The target was a DUF5666 domain-containing protein.

Target sequence: MIAVHAQQVVHALTGTVSGIDDLSKTLIVFQDNGTEGQFKDMTSGKSRVVIDKKITLDSSAAEANKKKGTYVIVFYYGDSNDRAVVALKNLGSGPFTSAEGTVTRFEGKQHSITLQDSSGATQTFKIAESTVAEGYMGAIDGFKFQASKGDHVRIVGSTDNGAVTALFMKVM

Starting minibinder sequence: SELEREAEALVRKYPELERLAREHSRVAQHAPLSNANQKRLVELFKGAHKEILKLPAADKAMADKLAEALRQQYHAFVARKNQ

Predicted complex (target, then binder):
């Protein structure tokens, strides 16, 4: 069996760094779902992480991205009970717009997605080259993300001049 | 193995998960997978994801482990095709 070397699946979520324990090598993130997550910190020792040939992350800024209060995409291996962070992507200081709802329109060729939330309000996001998604099979480039009408999705976007561009999208 | 036994017990408790697992096995036996079969596996996994969200917490934890093992298998199939 040779599959072990290439077959770990990278996942992604968003949250705010709450702290790091250098002694236990544990990163603590207040996740956007409102819960605390703990991750074994495996960001040191590797300079590059390649996800789906297109998401290449440089760990050289890892220490800056682990500061308390930093809003990040956490790239990790593992499942709900045993997770290891392998890279962090800083999302900046905002302002951010977030929405969670049902997909009512998905235009893959035009790089747009529309959600309707539980109140019935709709919001459309552009998908950019830099957009990251957590799909059903793990972290993927936003341009490769596929959604169908009726899917439940959460999006964090950046607002600029009335346009909202997705920074991160997650199937829920 | 214990994961396999626990996964079998979980799937037998939930008829829709059992149906999805059976169809997943049928499609997966045709490795290396065509593009159509890869898309079919992703659709089956999407269906399983929806069913897993409905599970009690204890069963959801085991389902998450099974789902991750299946994701690893899927990516192994995709990597092999692209060689």
């Amino acid at each position: 069996m040779i599959a072990v070397h290439a077959q770990q699946v990278v996942h992604a979520l968003t949250g705010t760094v709450s702290g790091i324990d250098d002694l236990s090598k544990t990163l603590i993130v207040f996740q956007d779902n409102g819960t605390e997550g703990q991750f074994k910190d495996m960001t040191s020792g590797k300079s590059r992480v390649v996800i789906d040939k297109k998401i290449t992350l440089d760990s050289s800024a890892a220490e800056a991205n682990k500061k308390k209060g930093t809003y990040v995409i956490v790239f990790y291996y593992g499942d709900s009970n045993d997770r290891a962070v392998v890279a962090l992507k800083n999302l900046g200081s905002g302002p951010f717009t977030s929405a969670e709802g049902t997909v009512t329109r998905f235009e893959g060729k035009q790089h747009s997605i529309t959600l309707q939330d539980s109140s019935g309000a709709t919001q459309t996001f552009k998908i950019a080259e830099s957009t990251v998604a957590e799909g059903y099979m793990g972290a993927i480039d936003g341009f490769k993300f596929q959604a169908s009408k009726g899917d439940h999705v959460r999006i964090v976007g950046s607002t600029d001049n009335g346009a909202v561009t997705a920074l991160f999208m997650k199937v829920m | 193995s214990e994961l396999e036994r626990e996964a079998e017990a979980l799937v037998r408790k939930y008829p829709e998960l059992e149906r999805l697992a059976r169809e997943h096995s049928r499609v997966a036996q045709h490795a290396p997978l065509s593009n159509a079969n890869q898309k079919r596996l992703v659709e089956l996994f999407k269906g399983a994801h929806k069913e897993i969200l409905k599970l009690p917490a204890a069963d959801k934890a085991m389902a998450d482990k099974l789902a991750e093992a299946l994701r690893q298998q899927y990516h192994a199939f995709v990597a092999r095709k692209n060689q």

All structures and effects on binding were computed rather than measured.

## Round 1: Q73M

With the Q73M substitution, the binder was predicted to form its complex more readily than the starting design. Neither glutamine nor methionine at this helix 4 position made a persistent contact with the target, so the contacts did not explain the gain. The variant became the template, the best design so far and the basis for further substitution.

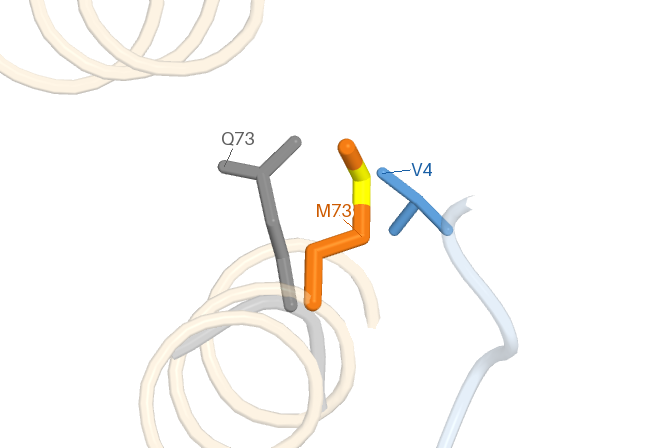
Q73M near target V4, with the old side chain in gray, the new one in orange and the target in blue. Each close-up shows one of several predicted models, with close polar atoms joined by dashes; the text goes by what most predictions agree on, which may be fewer bonds.

## Round 2: R71M

Our model estimated that R71M greatly diminished binding. In the template, R71 on helix 4 lay against target V9, H11 and M137 and hydrogen-bonded to the backbone of target Y136. Methionine kept none of these contacts, and the binder adopted a different pose. Arginine probably suited this site because it combines a long, packable side chain with a hydrogen-bond donor at the tip. R71 was retained.

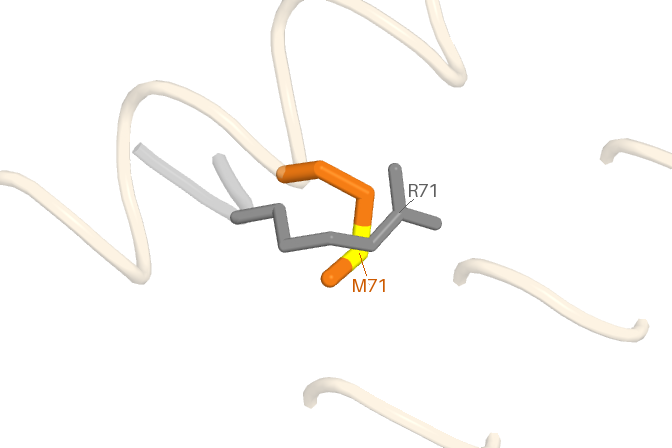
R71M, with the old binder superimposed on the new pose and no target residue near enough to draw.

## Round 3: Y74M

Variant Y74M showed a large loss of predicted affinity and was set aside. Y74 on helix 4 had rested against target M137, whereas the variant could not be placed on the target with confidence. Aromatic rings often pair well with methionine, and a flexible hydrophobic chain was apparently no substitute for tyrosine here.

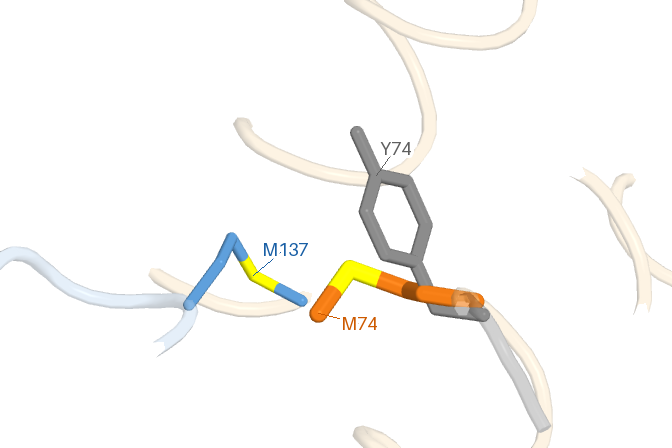
Y74M and target M137, with the variant superimposed on the earlier pose.

## Round 4: D64S

D64S appeared to leave predicted affinity higher than that of the template. D64 on helix 4 had hydrogen-bonded to target S80 in the starting design, but had no stable contact after Q73M. Serine only grazed target D79 and S80. Removing a negative charge near D79 may have relieved repulsion. Q73M/D64S became the template, and in this design binder M73 packed against target A3.

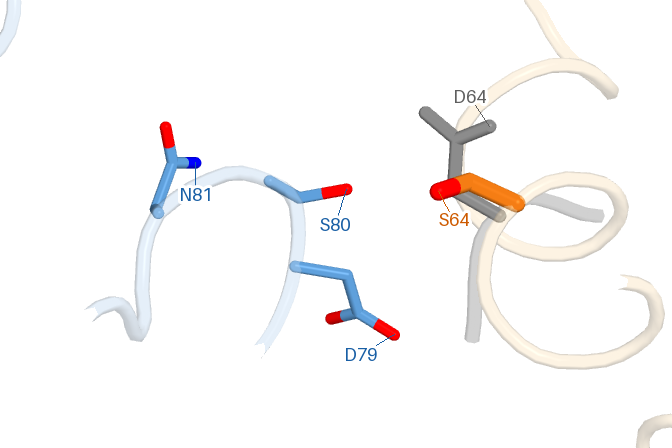
D64S with target D79, S80 and N81.

## Round 5: A79L

For variant A79L, computed affinity was similar to that of the template. A79 on helix 4 had no lasting contact with the target, and the larger leucine just reached target Q7. Such a marginal contact with a polar residue presumably buried little hydrophobic surface. The substitution was not adopted.

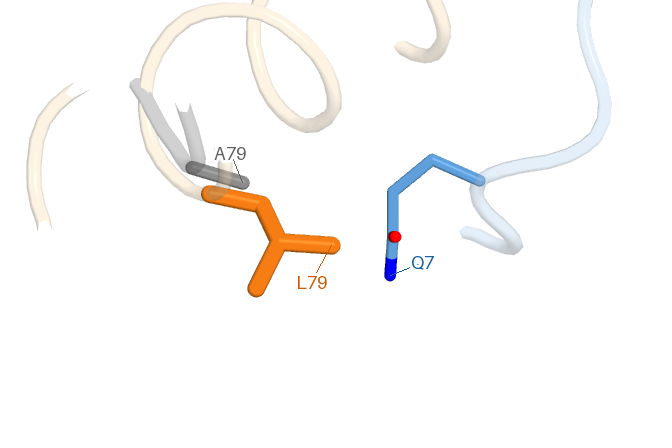
A79L with target Q7.

## Round 6: Y74N

The predicted effect of Y74N on binding, judged against the template, was a large reduction. Asparagine still met target M137, and binder S64 gained a hydrogen bond to target S80. However, binder H49 lost its packing against target Y136 and its hydrogen bond to the backbone of target M172. Replacing the ring with a small amide thus seemed to disturb the fit beyond position 74. Tyrosine was kept.

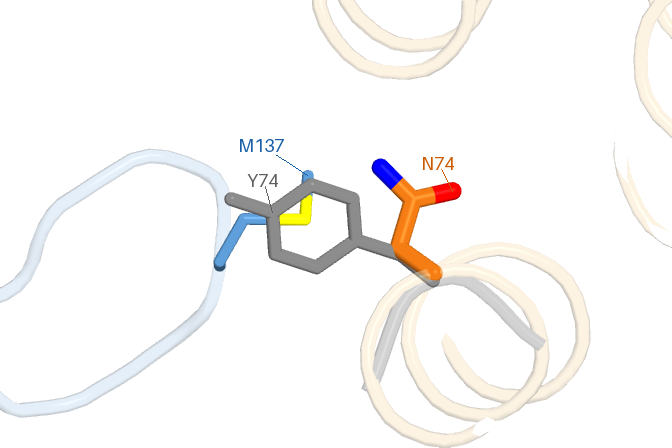
Y74N with target M137.

## Round 7: H75I

With H75I, the complex was expected to form less readily. H75 on helix 4 had packed against target V9 and hydrogen-bonded to the backbone of target M137. Isoleucine, whose side chain cannot form hydrogen bonds, contacted target Q7 instead. This apparently did not make up for the histidine's interactions, and the template was unchanged.

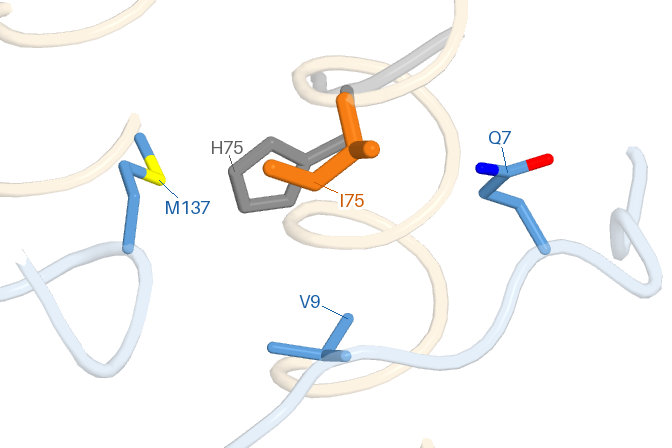
H75I with target Q7, V9 and M137.

## Round 8: S25G

Our model estimated that S25G left binding essentially unchanged. S25 on helix 2 had brushed target M1 and I2, while glycine made no consistent contact. The serine's light touch on the start of the target chain probably contributed little. The substitution was not carried forward.

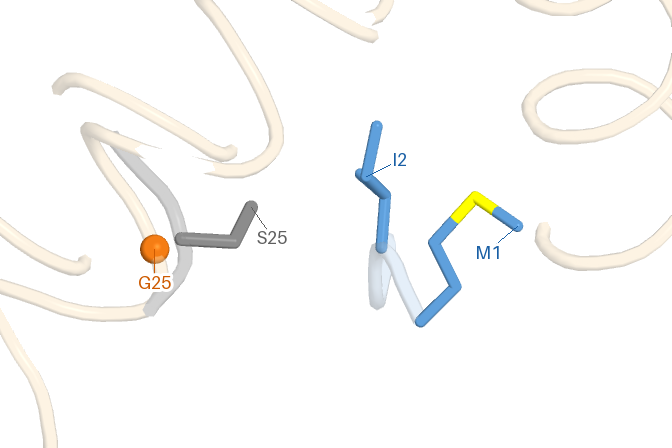
S25G with target M1 and I2.

## Round 9: L41E

Variant L41E gave a large loss of predicted affinity and was discarded. Leucine and glutamate at this helix 3 position each made only glancing contact with target M137, but the pose shifted and binder R71 no longer packed against target H11. A carboxylate beside the nonpolar methionine may have been costly to accommodate, unsettling the neighbouring contacts.

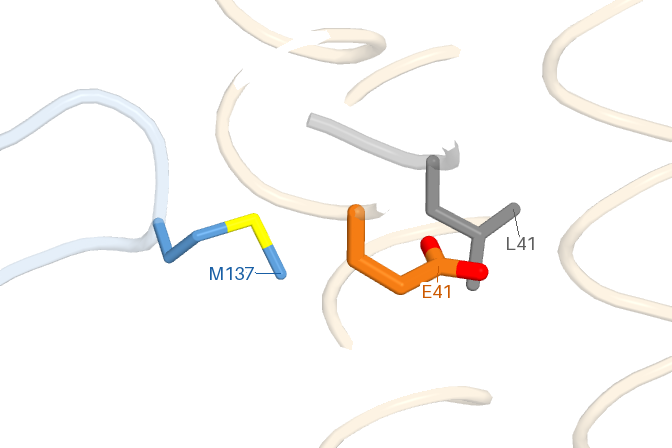
L41E with target M137.

## Round 10: K46I

K46I appeared to leave modelled affinity far lower. K46 on helix 3 had lain along target Y136 and formed a salt bridge with target D151, and no reliable pose was obtained for the variant. The shorter, branched and uncharged isoleucine could not supply that salt bridge, which likely contributed to the loss. The template kept its lysine.

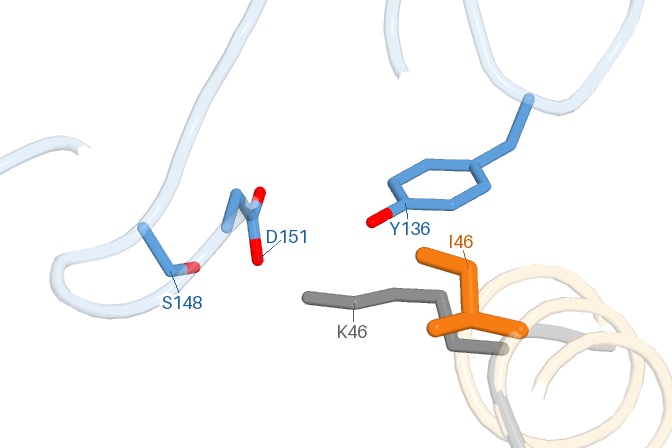
K46I with target Y136, S148 and D151, with the variant superimposed on the earlier pose.

## Round 11: H75N

For variant H75N, predicted affinity was lower than that of the template. Asparagine contacted target Q7 and hydrogen-bonded to the backbone of target Q8, in place of the histidine's contacts with target V9 and M137. Together with H75I, this suggested that those particular partners mattered more than packing or hydrogen bonding in general. H75 was retained.

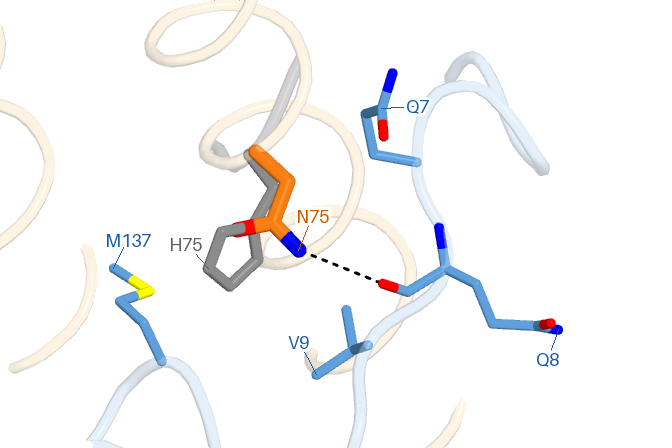
H75N with target Q7, Q8, V9 and M137.

## Round 12: K65M

The computed effect of K65M on binding, judged against the template, was about neutral. K65 on helix 4 had formed a salt bridge with target D79, which methionine only skimmed. This ion pair seemed dispensable, perhaps because its attraction was offset by the cost of removing water from the charges. The template stayed as it was.

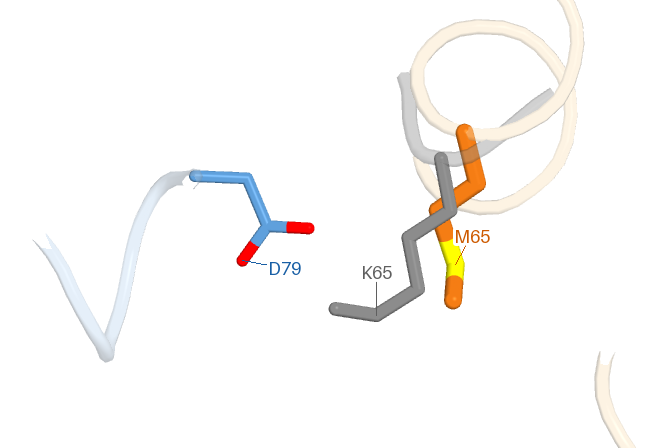
K65M with target D79.

## Round 13: Y74E

With Y74E, the complex was predicted to form far less readily. The tyrosine that had packed against target M137 was replaced by a charged side chain, and the variant had no dependable pose. Losing the ring and bringing a carboxylate next to methionine could each have contributed. The variant was dropped.

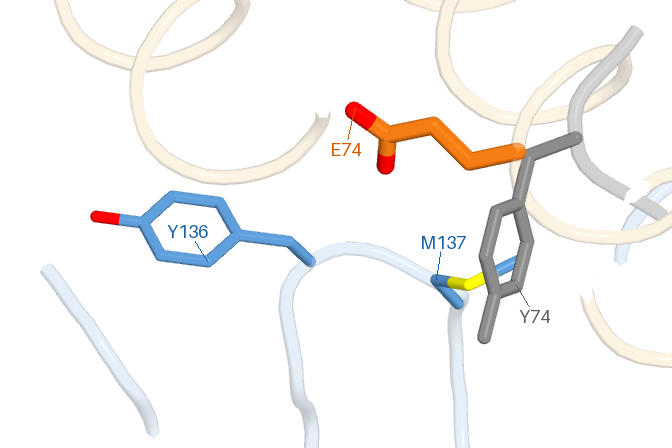
Y74E with target Y136 and M137.

## Round 14: A21E

Our model estimated that A21E sharply diminished binding. A21 on helix 2 had made only faint contact with target I2, yet the variant's position on the target was uncertain. Loss of so slight a contact did not explain the result, although a larger, charged residue may have fitted poorly beside I2 or within the binder's own fold. Alanine was kept.

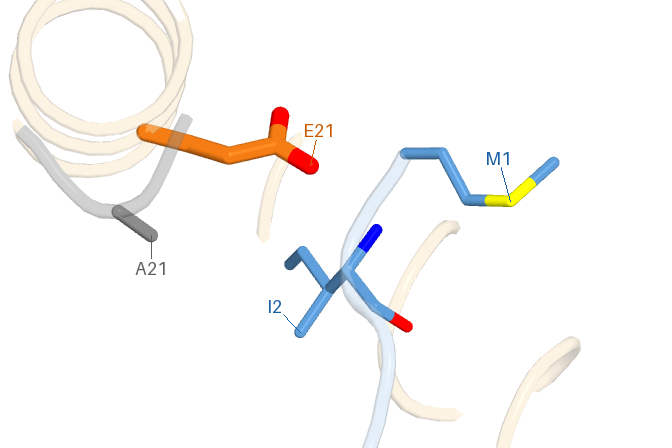
A21E with target M1 and I2, with the variant superimposed on the earlier pose.

## Round 15: E4V

Variant E4V was roughly at parity with the template in predicted affinity. Binder E4 on helix 1 had hydrogen-bonded to the backbone of target V4, and the valine that replaced it made no sustained contact. That bond therefore appeared to add little. The substitution was not taken up.

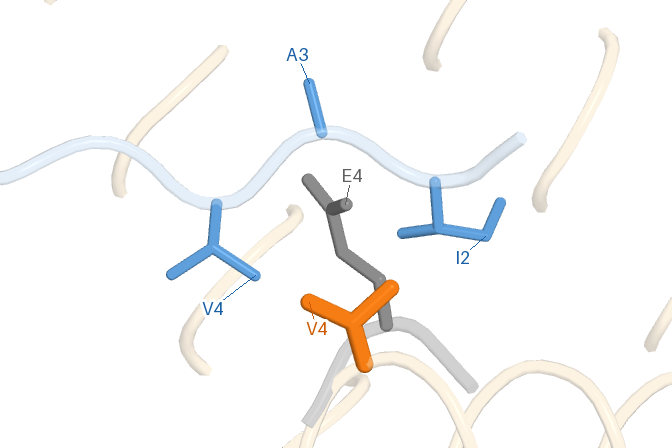
E4V with target I2, A3 and V4.

## Round 16: Y74W

Y74W appeared to leave computed affinity much lower, and it was not adopted. Tryptophan, like tyrosine, packed against target M137, but the surrounding contacts were rearranged. Binder V42, H49 and Q72 gained packing against target M137, M172 and V9, respectively. Meanwhile, binder F45 lost its packing against target Y136, and binder K65 lost its salt bridge with target D79. Since even another aromatic residue fared poorly, the site probably depended on tyrosine's particular size and shape.

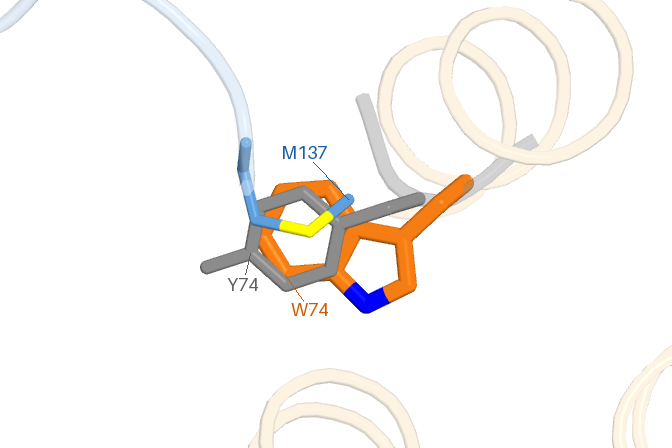
Y74W with target M137.

## Final design and target preferences

The best design overall was Q73M/D64S, which was predicted to bind far better than the starting design and had a confidently modelled interface.

Final sequence: SELEREAEALVRKYPELERLAREHSRVAQHAPLSNANQKRLVELFKGAHKEILKLPAADKAMASKLAEALRQMYHAFVARKNQ

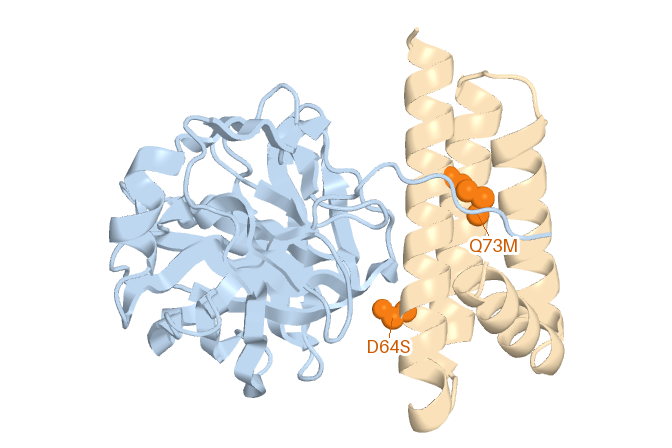
The final complex, with the target in pale blue, the binder in pale orange and the side chains introduced by Q73M/D64S as orange spheres.

The predictions favored a binder that surrounded target Y136 and M137 with helices 3 and 4 while also engaging target V9 and H11. On the binder, they favored lysine at 46 to lie along target Y136 and pair with D151, and tyrosine at 74 against target M137. They also favored arginine at 71 and histidine at 75, each combining packing with a hydrogen bond to the backbone of the same target loop. Binder F45, H49 and E68 added to this interface, and binder V11 and L66 met target I2, but none of these was varied.

Methionine at binder position 73 and a small, neutral serine at 64 were also preferred, although the reasons were less clear. The substitutions tried at 4, 25, 65 and 79 made little predicted difference, even where a hydrogen bond or salt bridge was lost. The predictions argued against glutamate at 21, 41 or 74, near hydrophobic target residues, and against purely hydrophobic replacements at 46, 71 or 75. They likewise disfavored asparagine at 75 and every tested alternative to Y74, whether aliphatic, polar, charged or a larger aromatic.